User: The target is human CD48 antigen, Ig-like C2-type domain: PKPVIKIEKIEDMDDNCYLKLSCVIPGESVNYTWYGDKRPFPKELQNSVLETTLMPHNYSRCYTCQVSNSVSSKNGTVCLS
The starting nanobody, numbered sequentially: QVQLVESGGGLVQAGGSLRLSCAASGSTFGFLLMGWYRQAPGKQRELVATIFFVSVTLYADSVKGRFTISRDNAKNTVYLQMNSLKPEDTAVYYCRHATFEEGEYTKYWGQGTQVTVSS

The two are predicted to dock like this:
Amino acid sequence: PKPVIKIEKIEDMDDNCYLKLSCVIPGESVNYTWYGDKRPFPKELQNSVLETTLMPHNYSRCYTCQVSNSVSSKNGTVCLS
Amino acid sequence: QVQLVESGGGLVQAGGSLRLSCAASGSTFGFLLMGWYRQAPGKQRELVATIFFVSVTLYADSVKGRFTISRDNAKNTVYLQMNSLKPEDTAVYYCRHATFEEGEYTKYWGQGTQVTVSS
């Protein structure tokens, strides 16, 4: 089955917008990789939950969560525009 | 420069309905956030409902199931349908838009429209 991305929180902040996403998949023992429009997110952010700040110079309109194990990988994507 | 004009406020009996409108005018590059906040006397302004980007909607827990936010992109207008109104919904309702504009996060507020719900 492919992962489902949920938008957990959106906060309007002074100079930017905070976004919290979760990548939901049934089962256990998967690795998570998040991608934005421009590039993969840093290794430190590769969890089932992505917390990120939308910045004027560097924001993504679509977010992809890739889940993988030793034999396969599946993607789920949510676009905010 | 963007101007936001709210309309549709007024006095209504508990259990009634109102529809608020927020028309945006002026030059914009697009909206990241389009929504409604409210402020009751003696309280801080609080989020009521927002449309994030095109279609992602979020509501305050206190209004879920009773209020519906929507938009008409051709008219640059956002609406708040308020049903099953309660006296605690009495507040000044403010339209708020925010967007990324020329590398900055630009925020706009309307002047506010009064909603009064009598018991």

Advisor: All structures and outcomes here are computed, not measured.

User: True or false: proline, tyrosine, tyrosine and glycine in place of the binder's Leu32, Leu33, Phe53 and Val54, respectively, would outperform the starting design.

Advisor: False, this mutant is predicted to underperform. Neither design is placed reliably on the target, so contacts cannot explain why. The start remains the reference, our best so far.

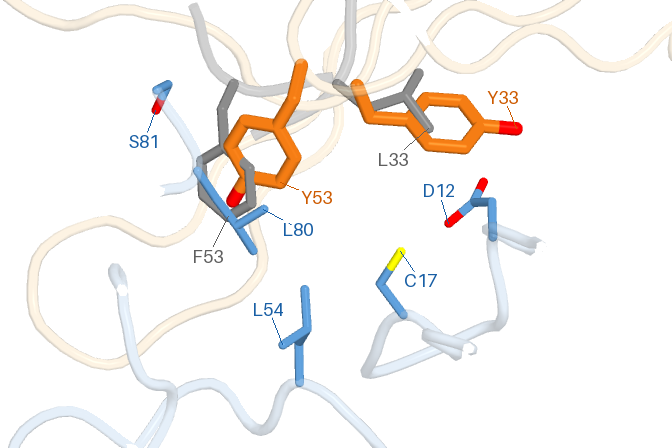
Tyrosines at 33 and 53 near target Asp12, Leu54 and Leu80, with old side chains gray, new ones orange and target residues blue. Each close-up shows one of several predicted models, with close polar atoms joined by dashes; the text follows the consensus of the predictions, so the two can differ.

User: Would you expect isoleucine, arginine, glycine and alanine in place of Thr28, Phe53, Val54 and Glu104 to destabilise the complex?

Advisor: No, predicted stability stays about the same. Arg53 meets target Ser81 and Gly54 forms a backbone hydrogen bond with target Leu80, but the reference stands.

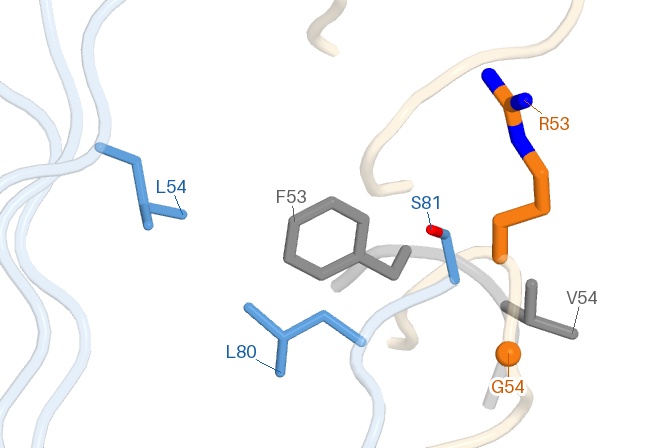
Arginine at 53 and glycine at 54 near target Leu80 and Ser81.

User: How does binding shift, if at all, with tyrosine in place of Phe52?

Advisor: Predicted binding shifts downward. The pose remains uncertain, leaving the cause unclear.

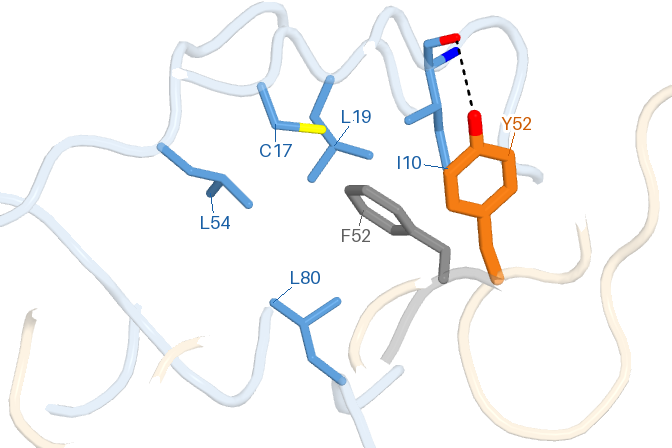
Tyrosine at 52 near target Ile10, Leu54 and Leu80.

User: True or false: serine in place of Val54 would outperform the reference.

Advisor: True, it is predicted to, and it becomes the reference. A defined pose emerges, with this CDR2 serine hydrogen-bonding to the backbone of target Cys79 and Leu80 and resting against Ser81. Its hydroxyl, which valine lacks, probably anchors the loop.

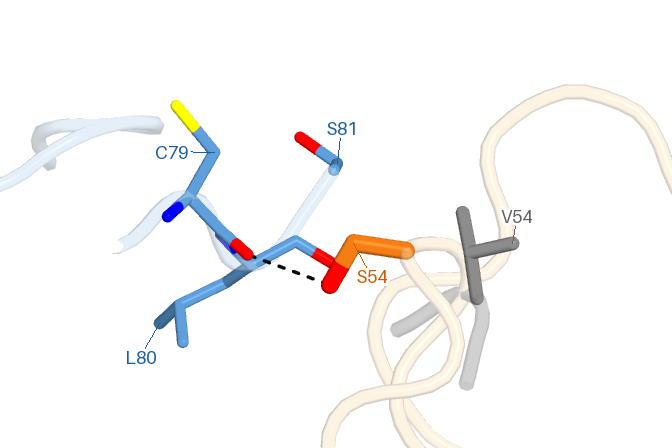
Serine at 54 with target Cys79, Leu80 and Ser81.

User: Would methionine in place of Tyr105 destabilise the complex?

Advisor: Yes, it is likely destabilised, and the pose becomes uncertain. In CDR3, Tyr105 hydrogen-bonds to target Asp12 and lies against Asp15, Asn16 and Cys17. Methionine offers neither the ring nor the hydrogen-bond donor.

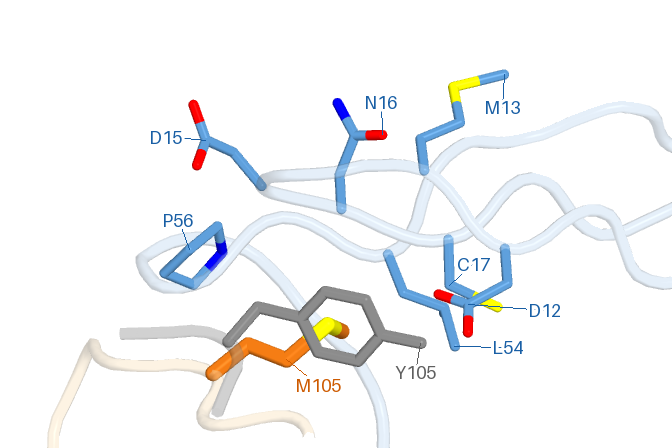
Methionine at 105 near target Asp12, Asp15 and Asn16.

User: How does binding shift with methionine, leucine, lysine and valine in place of Leu33, Phe52, Arg96 and Tyr105?

Advisor: It shifts far downward in the prediction, with no dependable pose. The reference has Leu33 against target Ile10, Phe52 against Ile7, Ile10 and Leu80, and both Arg96's salt bridge and Tyr105's hydrogen bond to Asp12. Any of these mutations could contribute.

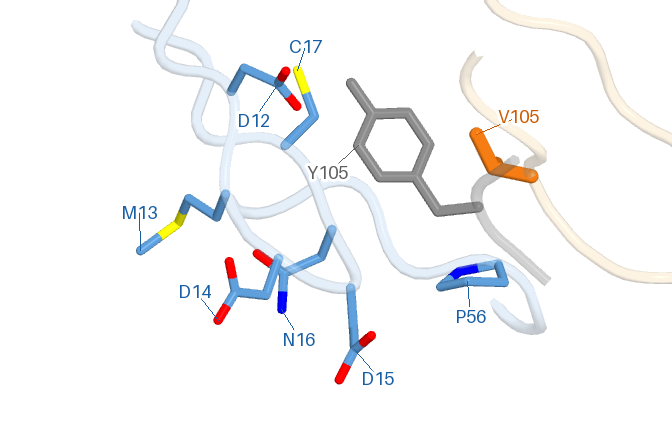
Valine at 105, overlaid on the reference pose, near target Asp12 and Asn16.

User: True or false: isoleucine in place of Leu32 would outperform the reference.

Advisor: False, a tie is predicted, so leucine stays. This CDR1 residue trades glancing contact with target Leu54 and Leu80 for contact with Tyr59, apparently an even exchange.

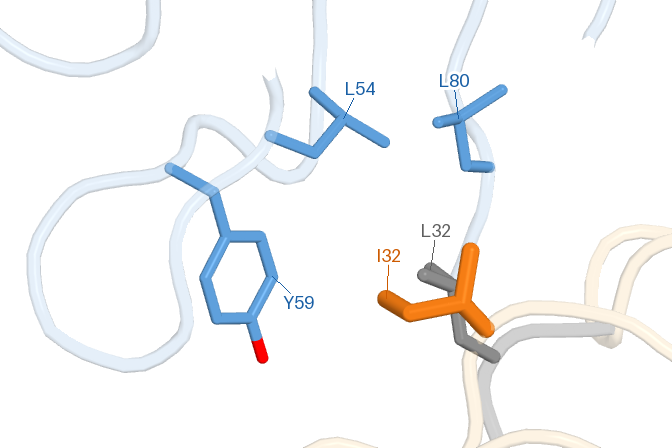
Isoleucine at 32 with target Leu54, Tyr59 and Leu80.

User: Would phenylalanine in place of Val56 destabilise the complex?

Advisor: Yes, severely, according to the prediction, and the pose is no longer clear. Val56 in CDR2 nestles against target Ile7 and Val78, where a ring may be too bulky.

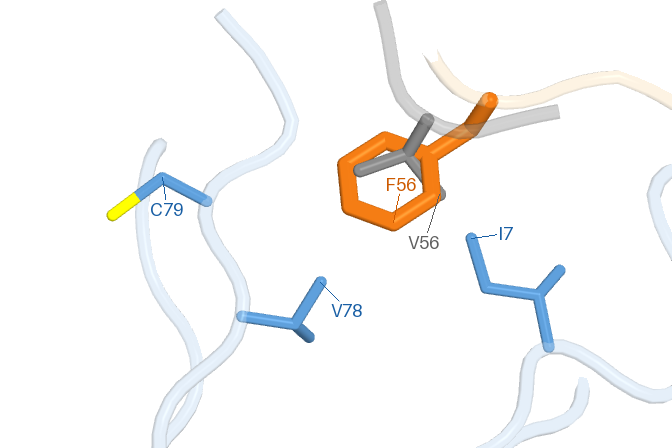
Phenylalanine at 56 near target Ile7 and Val78.

User: How does binding shift with glutamine in place of Phe53 and tyrosine in place of Leu58?

Advisor: Predicted binding shifts sharply upward, and both mutations enter the reference. Gln53 keeps the backbone bond to target Leu80 and the contact with Ser81. Tyr58 covers the target strand from Ile7 to Ile10, adding Glu8 to leucine's contacts. Binder Thr50 replaces Leu33 against Ile10, while Lys107 loses a bond to target Asp14. The broader ring plausibly helps, though neither mutation is tested alone.

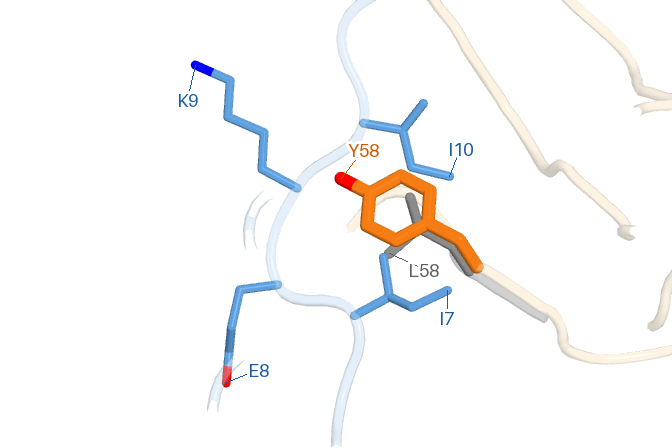
Tyrosine at 58 with target Ile7, Glu8, Lys9 and Ile10.

User: True or false: arginine, leucine, phenylalanine and aspartate in place of Ser54, Val56, Tyr58 and Gly103 would outperform the reference.

Advisor: False, predicted binding is far weaker, and no reliable pose remains. Ser54's hydroxyl and Tyr58's are both removed, and a larger residue faces target Ile7 and Val78. Their separate effects are unknown.

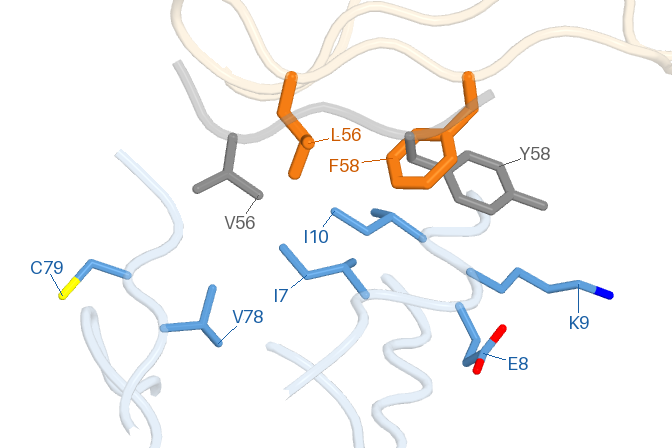
Leucine at 56 and phenylalanine at 58 near target Ile7, Lys9 and Val78.

User: Would asparagine, leucine, asparagine and histidine in place of Leu32, Phe52, Val56 and Tyr105 destabilise the complex?

Advisor: Yes, it is likely much less stable. Asn32 lets go of target Leu80, Leu52 of Ile7, and Asn56 of Val78, while binder Gln53 loses its backbone bond. His105 still hydrogen-bonds to target Asp12 and adds a bond to Asn16. Thinner hydrophobic packing may outweigh that and the new contacts from binder Phe31 and Leu33.

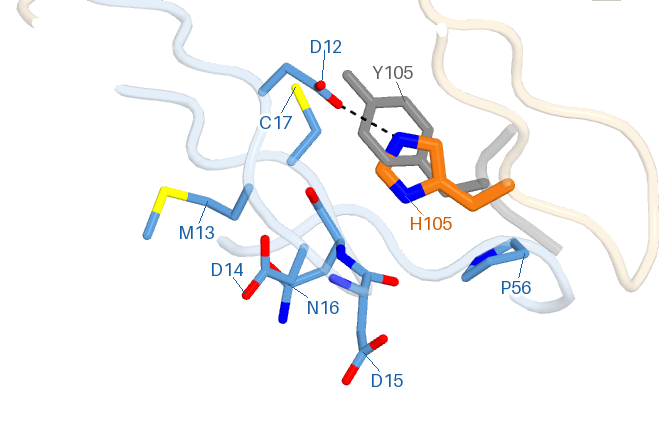
Histidine at 105 with target Asp12, Asp15 and Asn16.

User: How does binding shift with threonine in place of Phe100?

Advisor: It hardly shifts in the prediction, and phenylalanine stays. This CDR3 position keeps target Pro56 and Tyr59 but loses Leu54 and Met55. Binder Leu32 now reaches Tyr59, perhaps compensating.

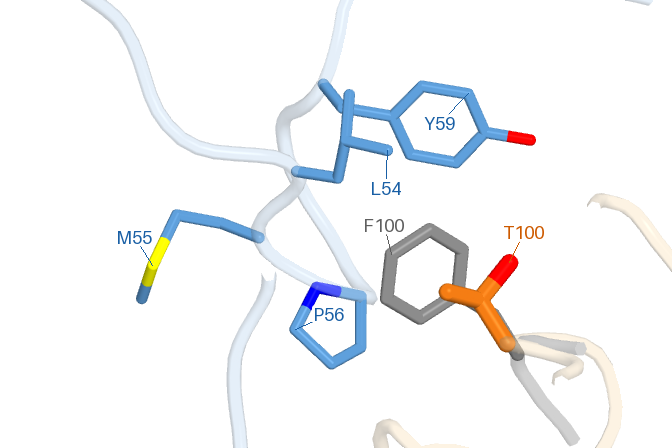
Threonine at 100 near target Leu54, Met55, Pro56 and Tyr59.

User: True or false: phenylalanine, glutamine, leucine and glycine in place of Leu32, Met34, Thr99 and Glu101 would outperform the reference.

Advisor: True by prediction, and all four carry forward. Where Leu32 meets only target Leu80, Phe32 spans Leu54, Tyr59, Leu80 and Ser81. Framework Leu47 gains target Ile10, while Val56 loses Ile7. The other mutated residues make no lasting target contact, so the ring filling a hydrophobic patch is a likely but unproven explanation.

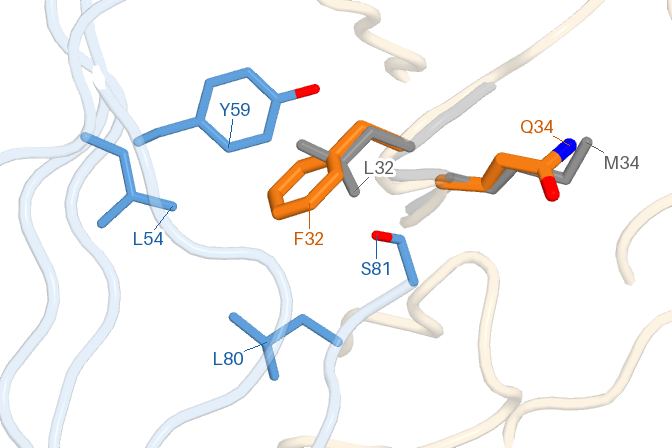
Phenylalanine at 32 and glutamine at 34, with target Leu54, Tyr59 and Leu80.

User: Would glycines in place of Ser55 and Glu104 destabilise the complex?

Advisor: No, stability likely stays the same, and the reference is kept. Before and after, position 55 has no persistent target contact and 104 only grazes target Pro56.

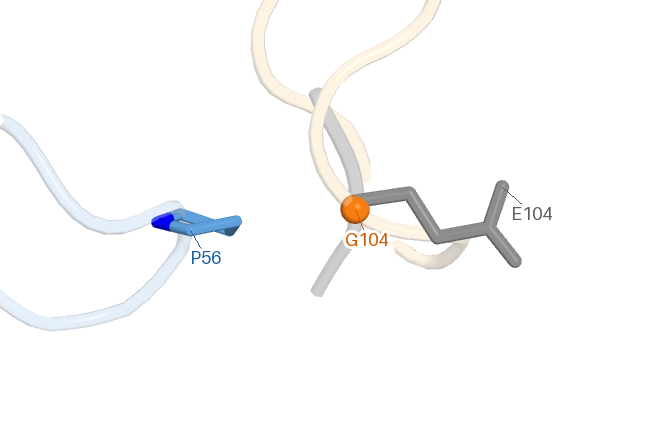
Glycine at 104 near target Pro56.

User: How does binding shift with isoleucine, valine, leucine and tyrosine in place of Phe32, Thr57, Tyr58 and Glu104?

Advisor: Predicted binding shifts downward. Ile32 only skims the patch that phenylalanine covers, Leu58 misses target Glu8, and binder Leu47 and Thr50 lose Ile10. Positions 57 and 104 are marginal either way, so losing the rings at 32 and 58 probably matters most.

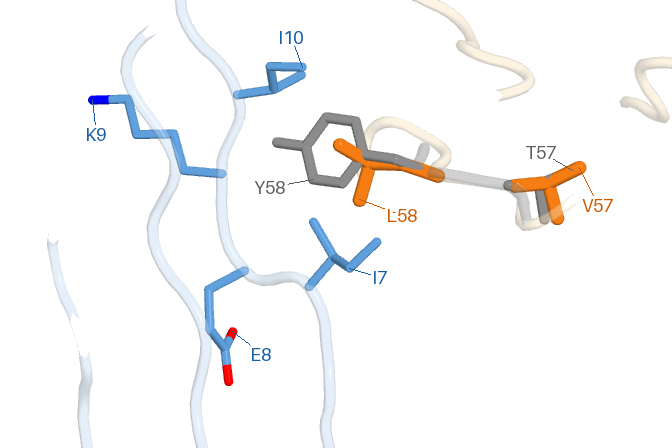
Valine at 57 and leucine at 58 near target Ile7 through Ile10.

User: True or false: valine, glutamine, serine and alanine in place of Thr50, Val56, Tyr58 and Gly103 would outperform the reference.

Advisor: False, it is predicted to fall far short. Val50 and Gln56 retain target Ile10 and Val78, and Ala103 remains peripheral. Ser58, however, merely brushes the strand that tyrosine covers, which suggests it is too small.

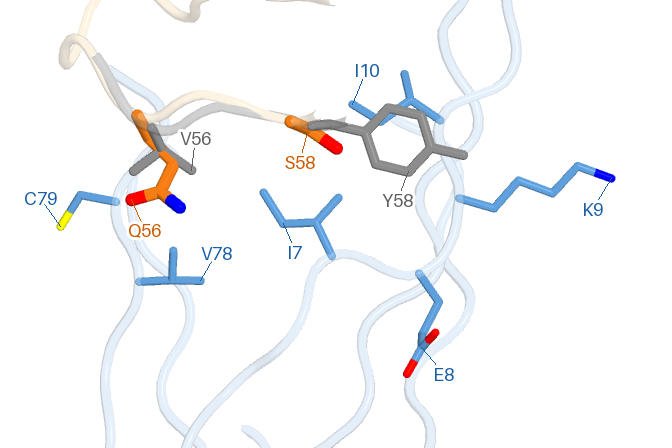
Glutamine at 56 and serine at 58 near target Ile7, Ile10 and Val78.

User: Would arginine in place of Glu102 and glycine in place of Glu104 destabilise the complex?

Advisor: No, predicted stability is about unchanged, so neither is kept. Arg102 comes just within reach of target His57, Gly104 still grazes Pro56, and binder Tyr105 adds packing against Asp12. These CDR3 charges seem to matter little.

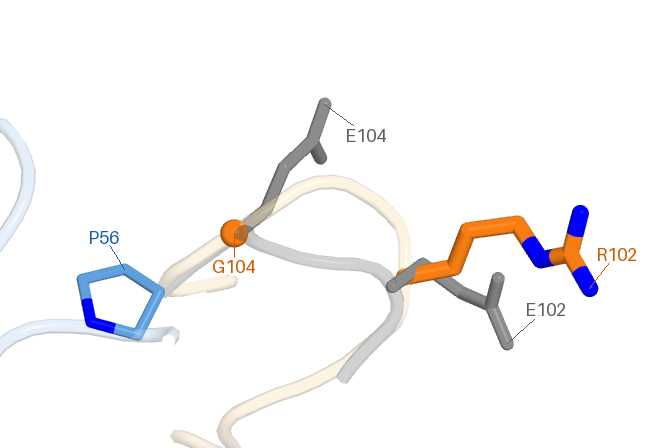
Arginine at 102 and glycine at 104, with target Pro56.

User: Which design is best overall, and what does this target want?

Advisor: The best, predicted to bind far better than the start and with a confident interface, is: QVQLVESGGGLVQAGGSLRLSCAASGSTFGFFLQGWYRQAPGKQRELVATIFQSSVTYYADSVKGRFTISRDNAKNTVYLQMNSLKPEDTAVYYCRHALFGEGEYTKYWGQGTQVTVSS

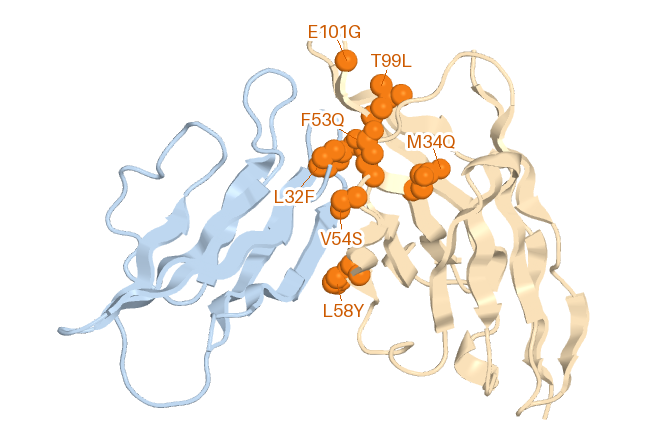
The final complex, with target pale blue, binder pale orange and side chains differing from the start as orange spheres.

The predictions favor serine at binder position 54, bonding to the backbone of target Cys79 and Leu80, with Gln53 adding a backbone bond alongside. They favor aromatic rings over the hydrophobic surfaces: Phe32 against target Leu54, Tyr59 and Leu80, Phe52 against Ile7, Ile10 and Leu80, and Tyr58 along Ile7 to Ile10, though the evidence for these rings comes largely from combined mutations. A compact valine suits position 56, beside target Val78. Target Asp12 is met by positive charges from Arg96 and Lys107 and a hydrogen bond from Tyr105.

The predictions argue against a bulky ring at 56, methionine at 105, and probably smaller side chains at 32, 52 and 58. Binder positions 55, 100, 102 and 104 appear tolerant of the mutations tried.